How does a small helical protein grip a surface where greasy and charged side chains sit side by side? This site on a putative ATPase/kinase involved in NAD metabolism, from Flavobacteriia, offers tyrosines, leucines and a tryptophan to bury, but covering the nearby charges costs them their water. All effects on binding described here are computed rather than measured, as are the structures.

The target sequence: MIKVVLYGPESTGKTTLAKQLAEHFNTFWVPEFMREYLQKKWDDEKELVSKEDLLPIAEGQLKLEKEASKQSENLLICDTNLLELKVYSEYYYNGFCPSEIKEEATKDNYSIYLLTYIDTPWDADDLRDRPNNREEMFRIFEAELKEQGFPYEILKGNEKERFDKAVKIIDALLTE

The starting minibinder, 64 residues long: MTDAERTRMLRAMMKRKIDELGERYAGGERAFLVFIMRRFVQWAPDDNKSNSTYEALIAYLDRQ

In silico complex, binder last:
Amino acid sequence: MIKVVLYGPESTGKTTLAKQLAEHFNTFWVPEFMREYLQKKWDDEKELVSKEDLLPIAEGQLKLEKEASKQSENLLICDTNLLELKVYSEYYYNGFCPSEIKEEATKDNYSIYLLTYIDTPWDADDLRDRPNNREEMFRIFEAELKEQGFPYEILKGNEKERFDKAVKIIDALLTE
Amino acid sequence: MTDAERTRMLRAMMKRKIDELGERYAGGERAFLVFIMRRFVQWAPDDNKSNSTYEALIAYLDRQ
Repeated sequence: MIKVVLYGPESTGKTTLAKQLAEHFNTFWVPEFMREYLQKKWDDEKELVSKEDLLPIAEGQLKLEKEASKQSENLLICDTNLLELKVYSEYYYNGFCPSEIKEEATKDNYSIYLLTYIDTPWDADDLRDRPNNREEMFRIFEAELKEQGFPYEILKGNEKERFDKAVKIIDALLTE
Repeated sequence: MTDAERTRMLRAMMKRKIDELGERYAGGERAFLVFIMRRFVQWAPDDNKSNSTYEALIAYLDRQ
């Protein structure tokens, strides 16, 4: 089974691309579990995120991925994975990451990472605000891939350019 | 005020408060809270069905 991970900074179009690729290849995609988890936590507790939420989020993400893998024949598109969660944990919690997340995130279980570049348009009135440190986050995401020795390709340009490059990369993997 | 106008006002209020907190907490654990708030707001529908959620989040942000 070929597993492709869309990975990179916030608001770089990963979810839209994941849906487009899954449709194009007639396969499944794994959404980001954090959205569902945090919505439920807000609904139940009127609180957002704390350090204790990292493990349940990771466990839920792995469960979604495992379930999708059972239904997929030869290709699975992942909108993020635990490596992204590890990066955020270390960045925001002063180097801290739960050992369970670190252990799972560093396994060589994926065929390629598609690292989305920060050149997507930004709307000043959009609540999806882009922080000043977008370039710093991109460098951190890329450095993690290099440290683990995971294969990756950078996706730049508009939606069509990114999609076309992603399709070409995945087609090459499918013919190996 | 129409429901649509109220939604736009609430989203504008949230953006201002999130930006103010983001300037105050430029890094560390509190910056993650701001990061998650931005994501949570972008996940909410951009219509009047989200107004009670926006009001609750604004109150939450005022406590931070």

The binder's second helix supplies most of the interface, flanked by helix 1 at target Leu127 and helix 3 at target Trp42. Each variant is built on the current lead, initially the starting design, and compared with it.

Phe32Leu + Phe35His is predicted to impair binding severely. In helix 2, binder Phe32 rests against target Val49, Tyr92 and Tyr93, while binder Phe35 meets target Glu10, Tyr88 and Tyr92. The variant cannot be placed reliably on the target, so its contacts are unknown, but together the mutations may leave too little hydrophobic cover for the tyrosines.

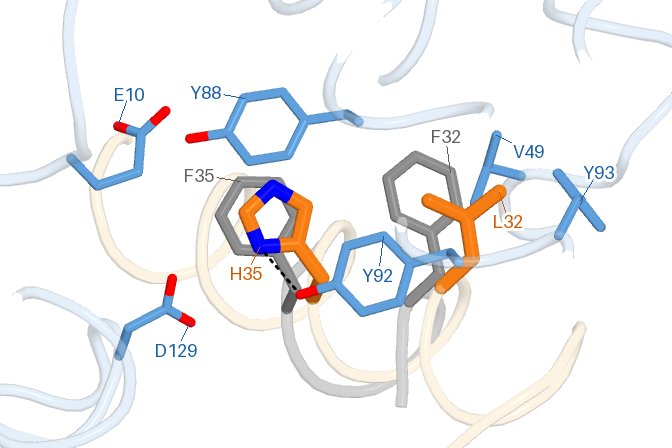
Phe32Leu + Phe35His, with old side chains in gray, new ones in orange and target residues, including Tyr88, Tyr92 and Tyr93, in blue. Each close-up shows one of several predicted models, with close polar atoms joined by dashes; a bond that most other predictions lack is treated as absent in the text.

With Phe35Met + Phe40Tyr + Arg63Met, predicted binding is impaired. Binder position 35 loses its ring, and Phe40, nestled among target Leu38, Gln39, Trp42 and Leu48, gains a hydroxyl that may be awkward to bury. Binder Arg63, in helix 3, has no stable contact to lose. No dependable structure emerges to separate these effects.

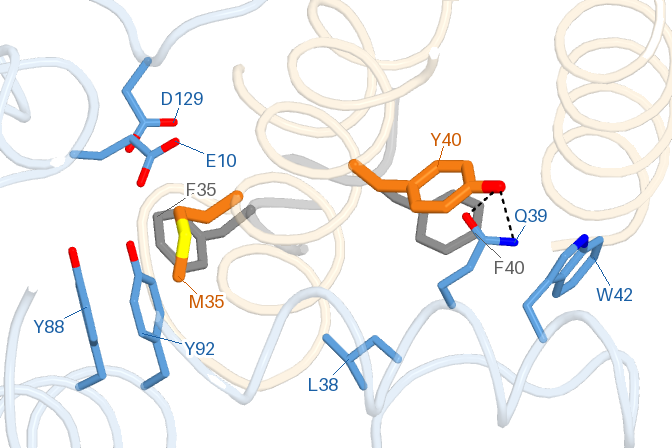
Phe35Met + Phe40Tyr beside target Leu38, Trp42, Tyr88 and Tyr92.

Asp19Asn + Ala31Ile + Arg38Lys is predicted to impair binding. In the current lead, target Asp129 lies near the like charge of binder Asp19 and forms a salt bridge with binder Arg38, while binder Ala31 touches target Tyr92. Any relief from neutralizing Asp19 may be outweighed by the other changes, though the new arrangement is too uncertain to tell.

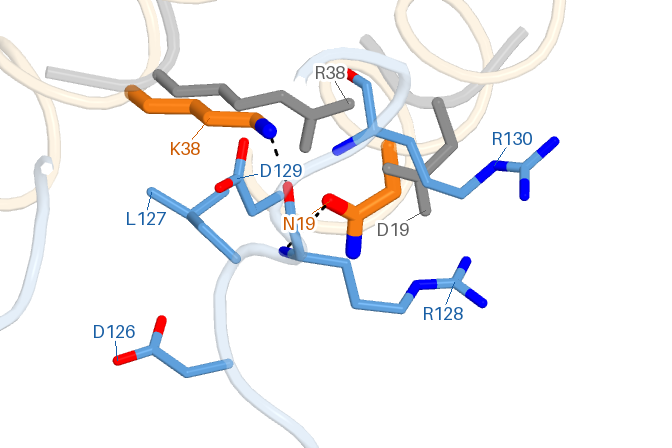
Arg38Lys + Asp19Asn with the target stretch from Asp126 to Arg130.

For Phe32Leu + Phe35His + Gln42Lys, the prediction is a large loss of binding. Beyond replacing both phenylalanines, this variant puts a positive charge where binder Gln42 meets target Arg128. It yields no trustworthy bound structure, and the lysine evidently does not rescue the other two mutations.

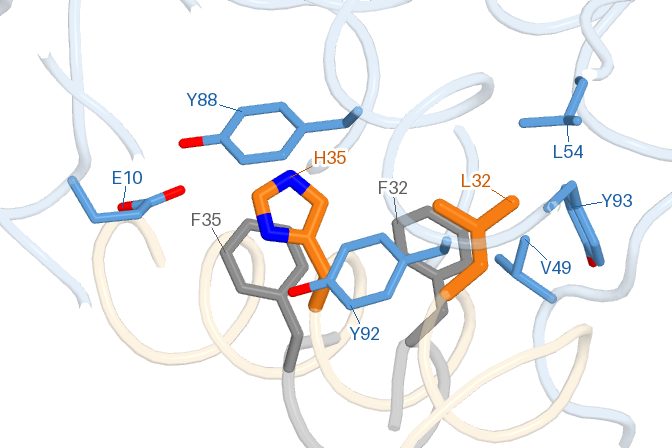
Phe32Leu + Phe35His near target Val49, Leu54, Tyr88, Tyr92 and Tyr93.

Glu29Gln + Phe32Leu is predicted to impair binding sharply. Binder Glu29, in a loop, and Phe32 both lean on target Tyr93, and where their replacements sit is unresolved. Phe32Leu is common to every large loss so far, suggesting that the starting design depends on this ring, although the mutation is never tested alone.

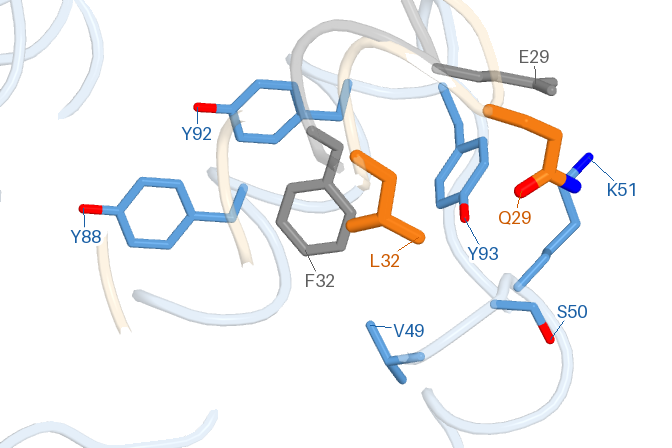
Glu29Gln + Phe32Leu alongside target Val49, Tyr92 and Tyr93.

Leu33Glu + Phe35His is predicted to improve binding greatly, and this variant becomes the current lead. Binder position 33, in helix 2, shifts from target Leu48 to Val49 and Ser50, while binder His35 keeps the phenylalanine's target neighbors, Glu10, Tyr88 and Tyr92. Nearby, binder Phe32 trades target Val49 for Tyr88. Glutamate may suit the more polar part of that target loop while histidine preserves a ring against the tyrosines, but the credit belongs to the pair.

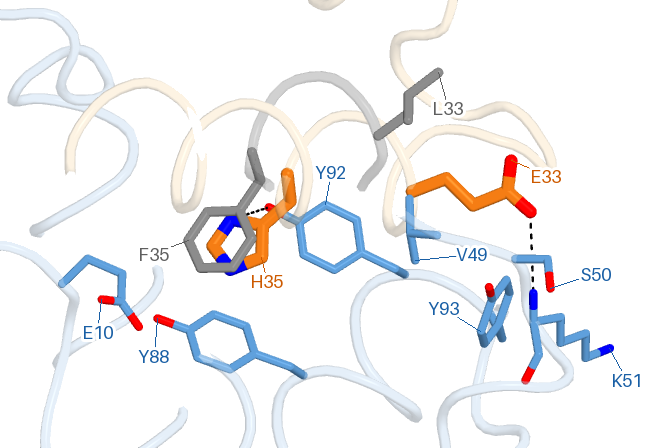
Leu33Glu + Phe35His with target Glu10, Val49, Ser50, Tyr88 and Tyr92.

Phe32Leu + Ala44Met leaves predicted binding about the same and is not kept. Binder Leu32 retains the ring's contacts with target Leu54, Tyr88, Tyr92 and Tyr93 and adds Ser89, while binder position 44 makes no lasting contact either way. Leucine now appears tolerable, perhaps because Glu33 helps seat this end of the binder helix.

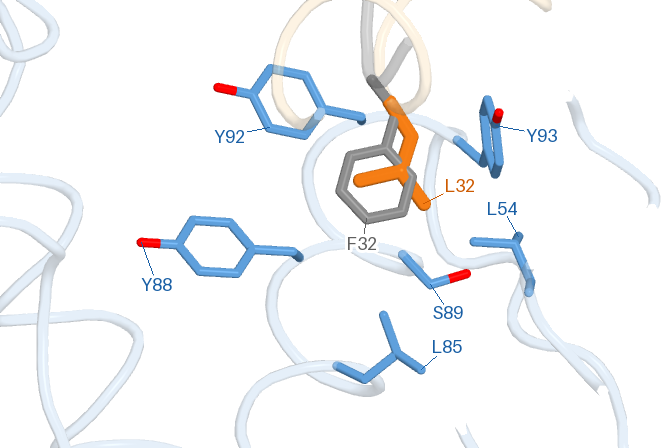
Phe32Leu among target Leu54, Tyr88, Ser89, Tyr92 and Tyr93.

Asp47Asn + Ala56Ser is predicted to impair binding. At the end of helix 2, binder Asp47 gives up a salt bridge to target Arg35, and the asparagine hydrogen bonds to target Gln39 instead. In helix 3, serine only grazes target Trp42, against which alanine sits closely. Either the lost charge pair or the looser packing could be responsible.

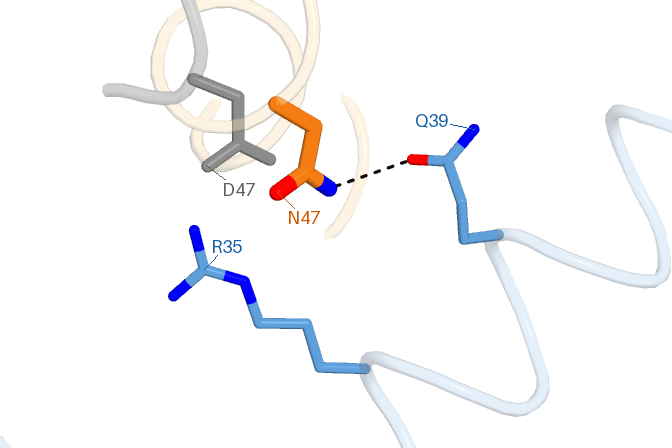
Asp47Asn next to target Arg35 and Gln39.

Lys15Ala + Met37Leu weakens predicted binding. Shortening binder Lys15 removes its contact with target Leu127, a reminder that lysine's carbon chain can serve as a packing surface. Binder Met37 spans target Leu48 and Val49, whereas leucine reaches only Leu48. Both mutations plausibly sacrifice useful reach.

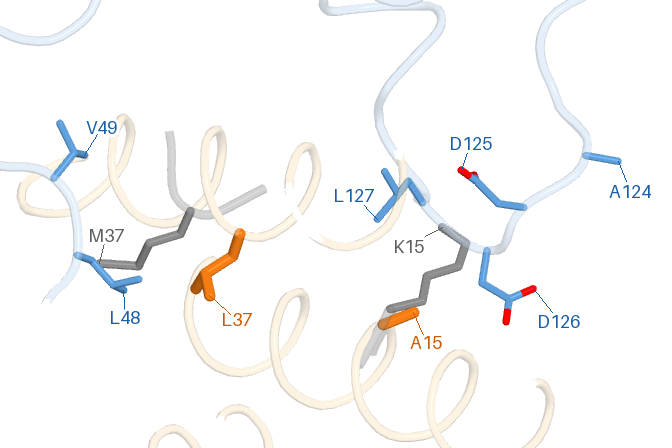
Lys15Ala + Met37Leu with target Leu48, Val49, Asp126 and Leu127.

Arg11Lys + Arg38Ala + Phe40Asn is predicted to impair binding heavily. Binder Arg11 only brushes target Leu127, but binder Arg38 lies against target Asp129, and Phe40 fills the space by target Leu38, Trp42 and Leu48. Losing those two large side chains is a likely cause, though there is no reliable model of the new interface.

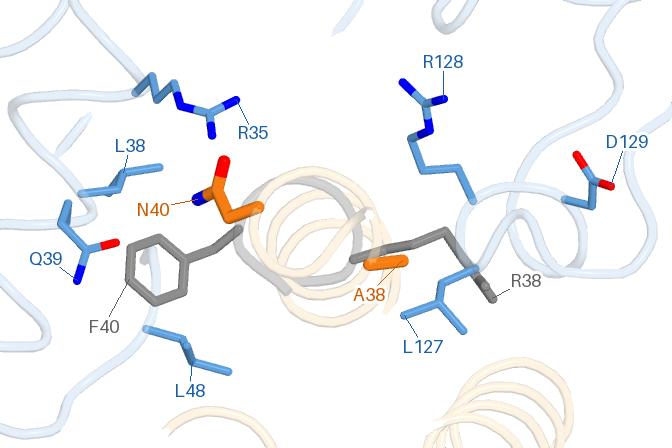
Arg38Ala + Phe40Asn near target Leu38, Gln39, Leu48 and Asp129.

Phe40Tyr + Trp43Gln + Lys49Asn brings a steep fall in predicted binding. Binder Tyr40 keeps most of the phenylalanine's packing and hydrogen bonds to the backbone of target Leu38. However, binder Gln43 touches only target Arg35, where tryptophan also covers Leu38, and binder loop position 49 loses a faint contact with target Gln39. The new hydrogen bond apparently cannot pay for a more polar binding face.

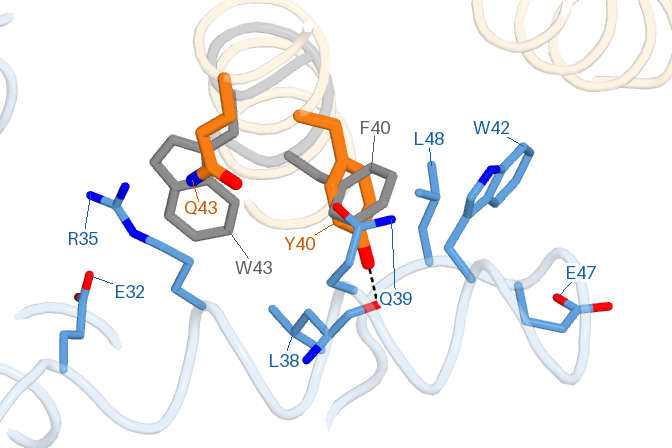
Phe40Tyr + Trp43Gln beside target Arg35, Leu38, Trp42 and Leu48.

Met14Leu + Phe32Leu + Asp46Glu is predicted to improve binding, so all three mutations enter the current lead. In helix 1, Leu14 maintains methionine's contact with target Leu127. Binder Leu32 again adds target Ser89, now with a backbone hydrogen bond to target Tyr93. Binder Glu46 forms a salt bridge with target Arg35, which the shorter aspartate hardly reaches. That extra length is an appealing explanation, but no variant isolates it.

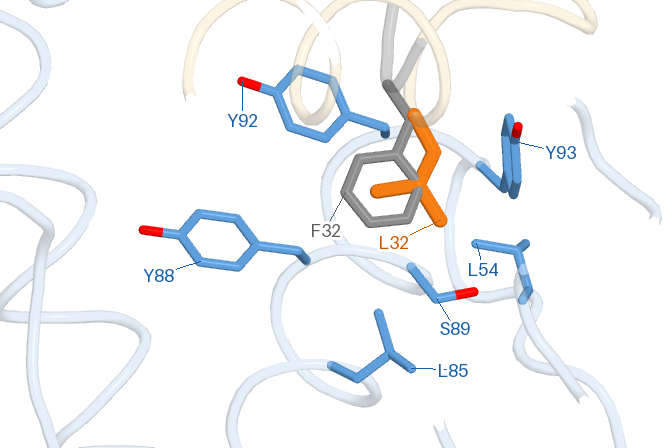
Phe32Leu with target Leu54, Leu85, Tyr88, Ser89, Tyr92 and Tyr93.

Ile36Tyr + Leu57Asp is predicted to impair binding drastically. Binder Ile36 fits against target Met34 and Val49, and binder Leu57 against target Trp42. The variant has no clear bound position, but tyrosine could crowd the first spot, and aspartate brings a charge to the hydrophobic second one.

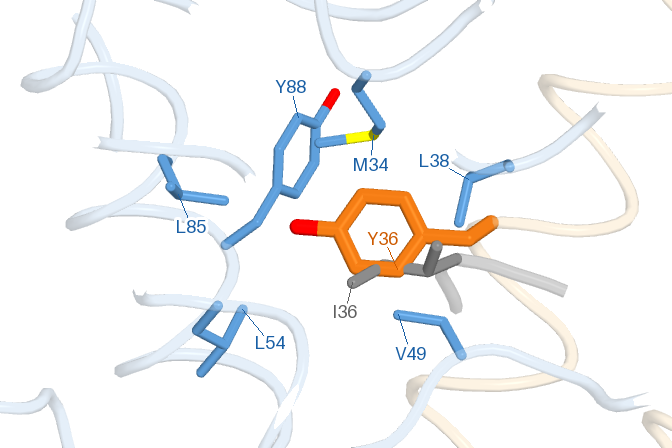
Ile36Tyr amid target Met34, Leu38, Val49 and Leu54.

Gly28Thr + Asn48Gly + Thr53Glu leaves predicted binding essentially unchanged, and the current lead stays. In a binder loop, Thr28 skims target Tyr92 and Tyr93, much as glycine skims Tyr93. Binder positions 48 and 53 have no persistent target contact before or after, consistent with the neutral result.

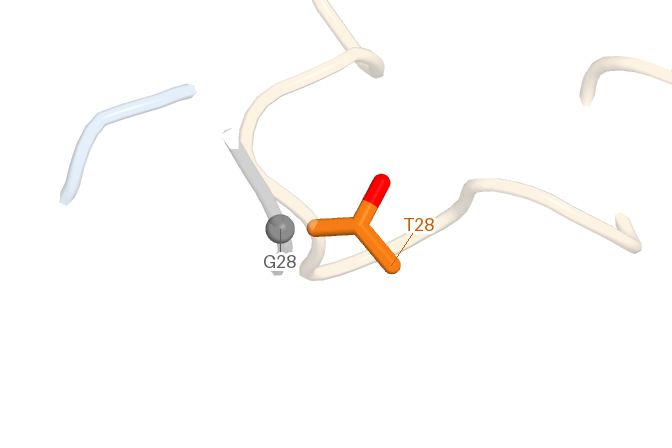
Gly28Thr, with no target residue near enough to be drawn.

Arg8Glu + Gln42Lys + Ala59Glu is predicted to impair binding. Binder Gln42 lies along target Leu127 and Arg128, whereas lysine makes only glancing contact with target Glu10 and Leu127. Binder Leu14 also loses its hold on Leu127. A looser grip on this target loop may be the cause, though the charge changes at binder positions 8 and 59 could matter without direct contact.

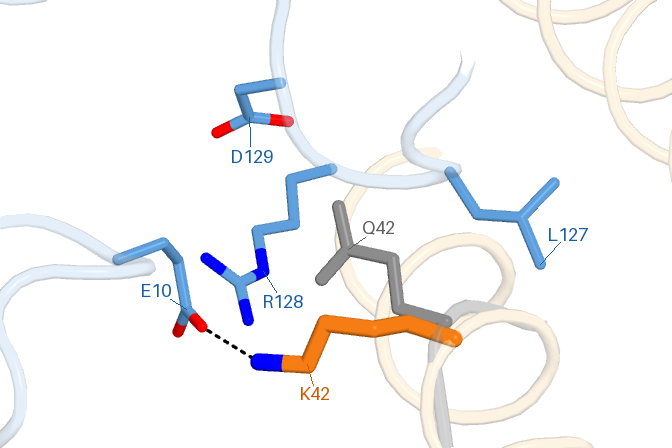
Gln42Lys near target Glu10, Leu127, Arg128 and Asp129.

With Ala31Leu + Leu32Ala, predicted binding is greatly impaired. The larger binder Leu31 still touches only target Tyr92, while binder Ala32 keeps target Tyr92 and Tyr93 but loses Leu54, Tyr88 and Ser89. Binder Glu33 also loses a hydrogen bond to the backbone of target Lys51. Alanine probably leaves a hollow that bulk next door cannot fill.

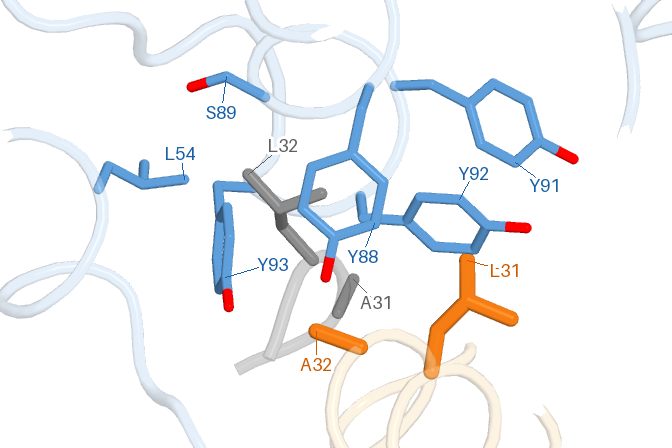
Ala31Leu + Leu32Ala with target Leu54, Tyr88, Ser89, Tyr92 and Tyr93.

The best design in the series carries Met14Leu + Phe32Leu + Leu33Glu + Phe35His + Asp46Glu. It is predicted to bind far better than the starting design, and its interface is modelled with confidence.

Its sequence: MTDAERTRMLRAMLKRKIDELGERYAGGERALEVHIMRRFVQWAPEDNKSNSTYEALIAYLDRQ

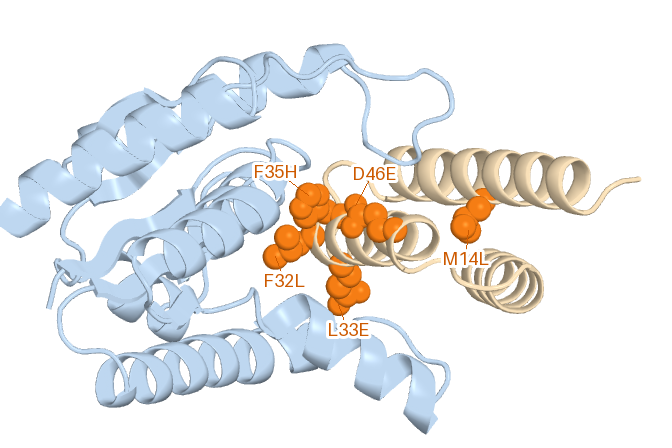
The whole final complex, with the target in pale blue, the binder in pale orange and side chains that differ from the start as orange spheres.

For this target, the predictions favor a central helix with a hydrophobic middle and well-placed polar edges. At the target's tyrosine cluster, binder position 32 needs a substantial hydrophobic side chain, with leucine succeeding only in designs carrying both Glu33 and His35. In the final model, those two hydrogen bond to the target's Lys51 backbone and to Tyr92, respectively. Binder Ile36, Met37, Phe40 and Trp43 cover the patch around target Met34, Leu38, Leu48 and Val49, while binder Ala56, Leu57 and Tyr60 cover target Trp42.

Around that core, the favored design matches charges: binder Arg39 with target Glu10, Glu32 and Glu84, binder Arg38 beside target Asp129, and binder Glu46 and Asp47 with target Arg35. Binder positions 14, 15 and 42 supply side chains long enough to lie against target Leu127. Because the mutations come in groups, the warnings are inferences: avoid shrinking binder position 32 to alanine, crowding 36, making 40, 43 or 57 more polar, putting lysine at 42, or removing the negative charge at 47.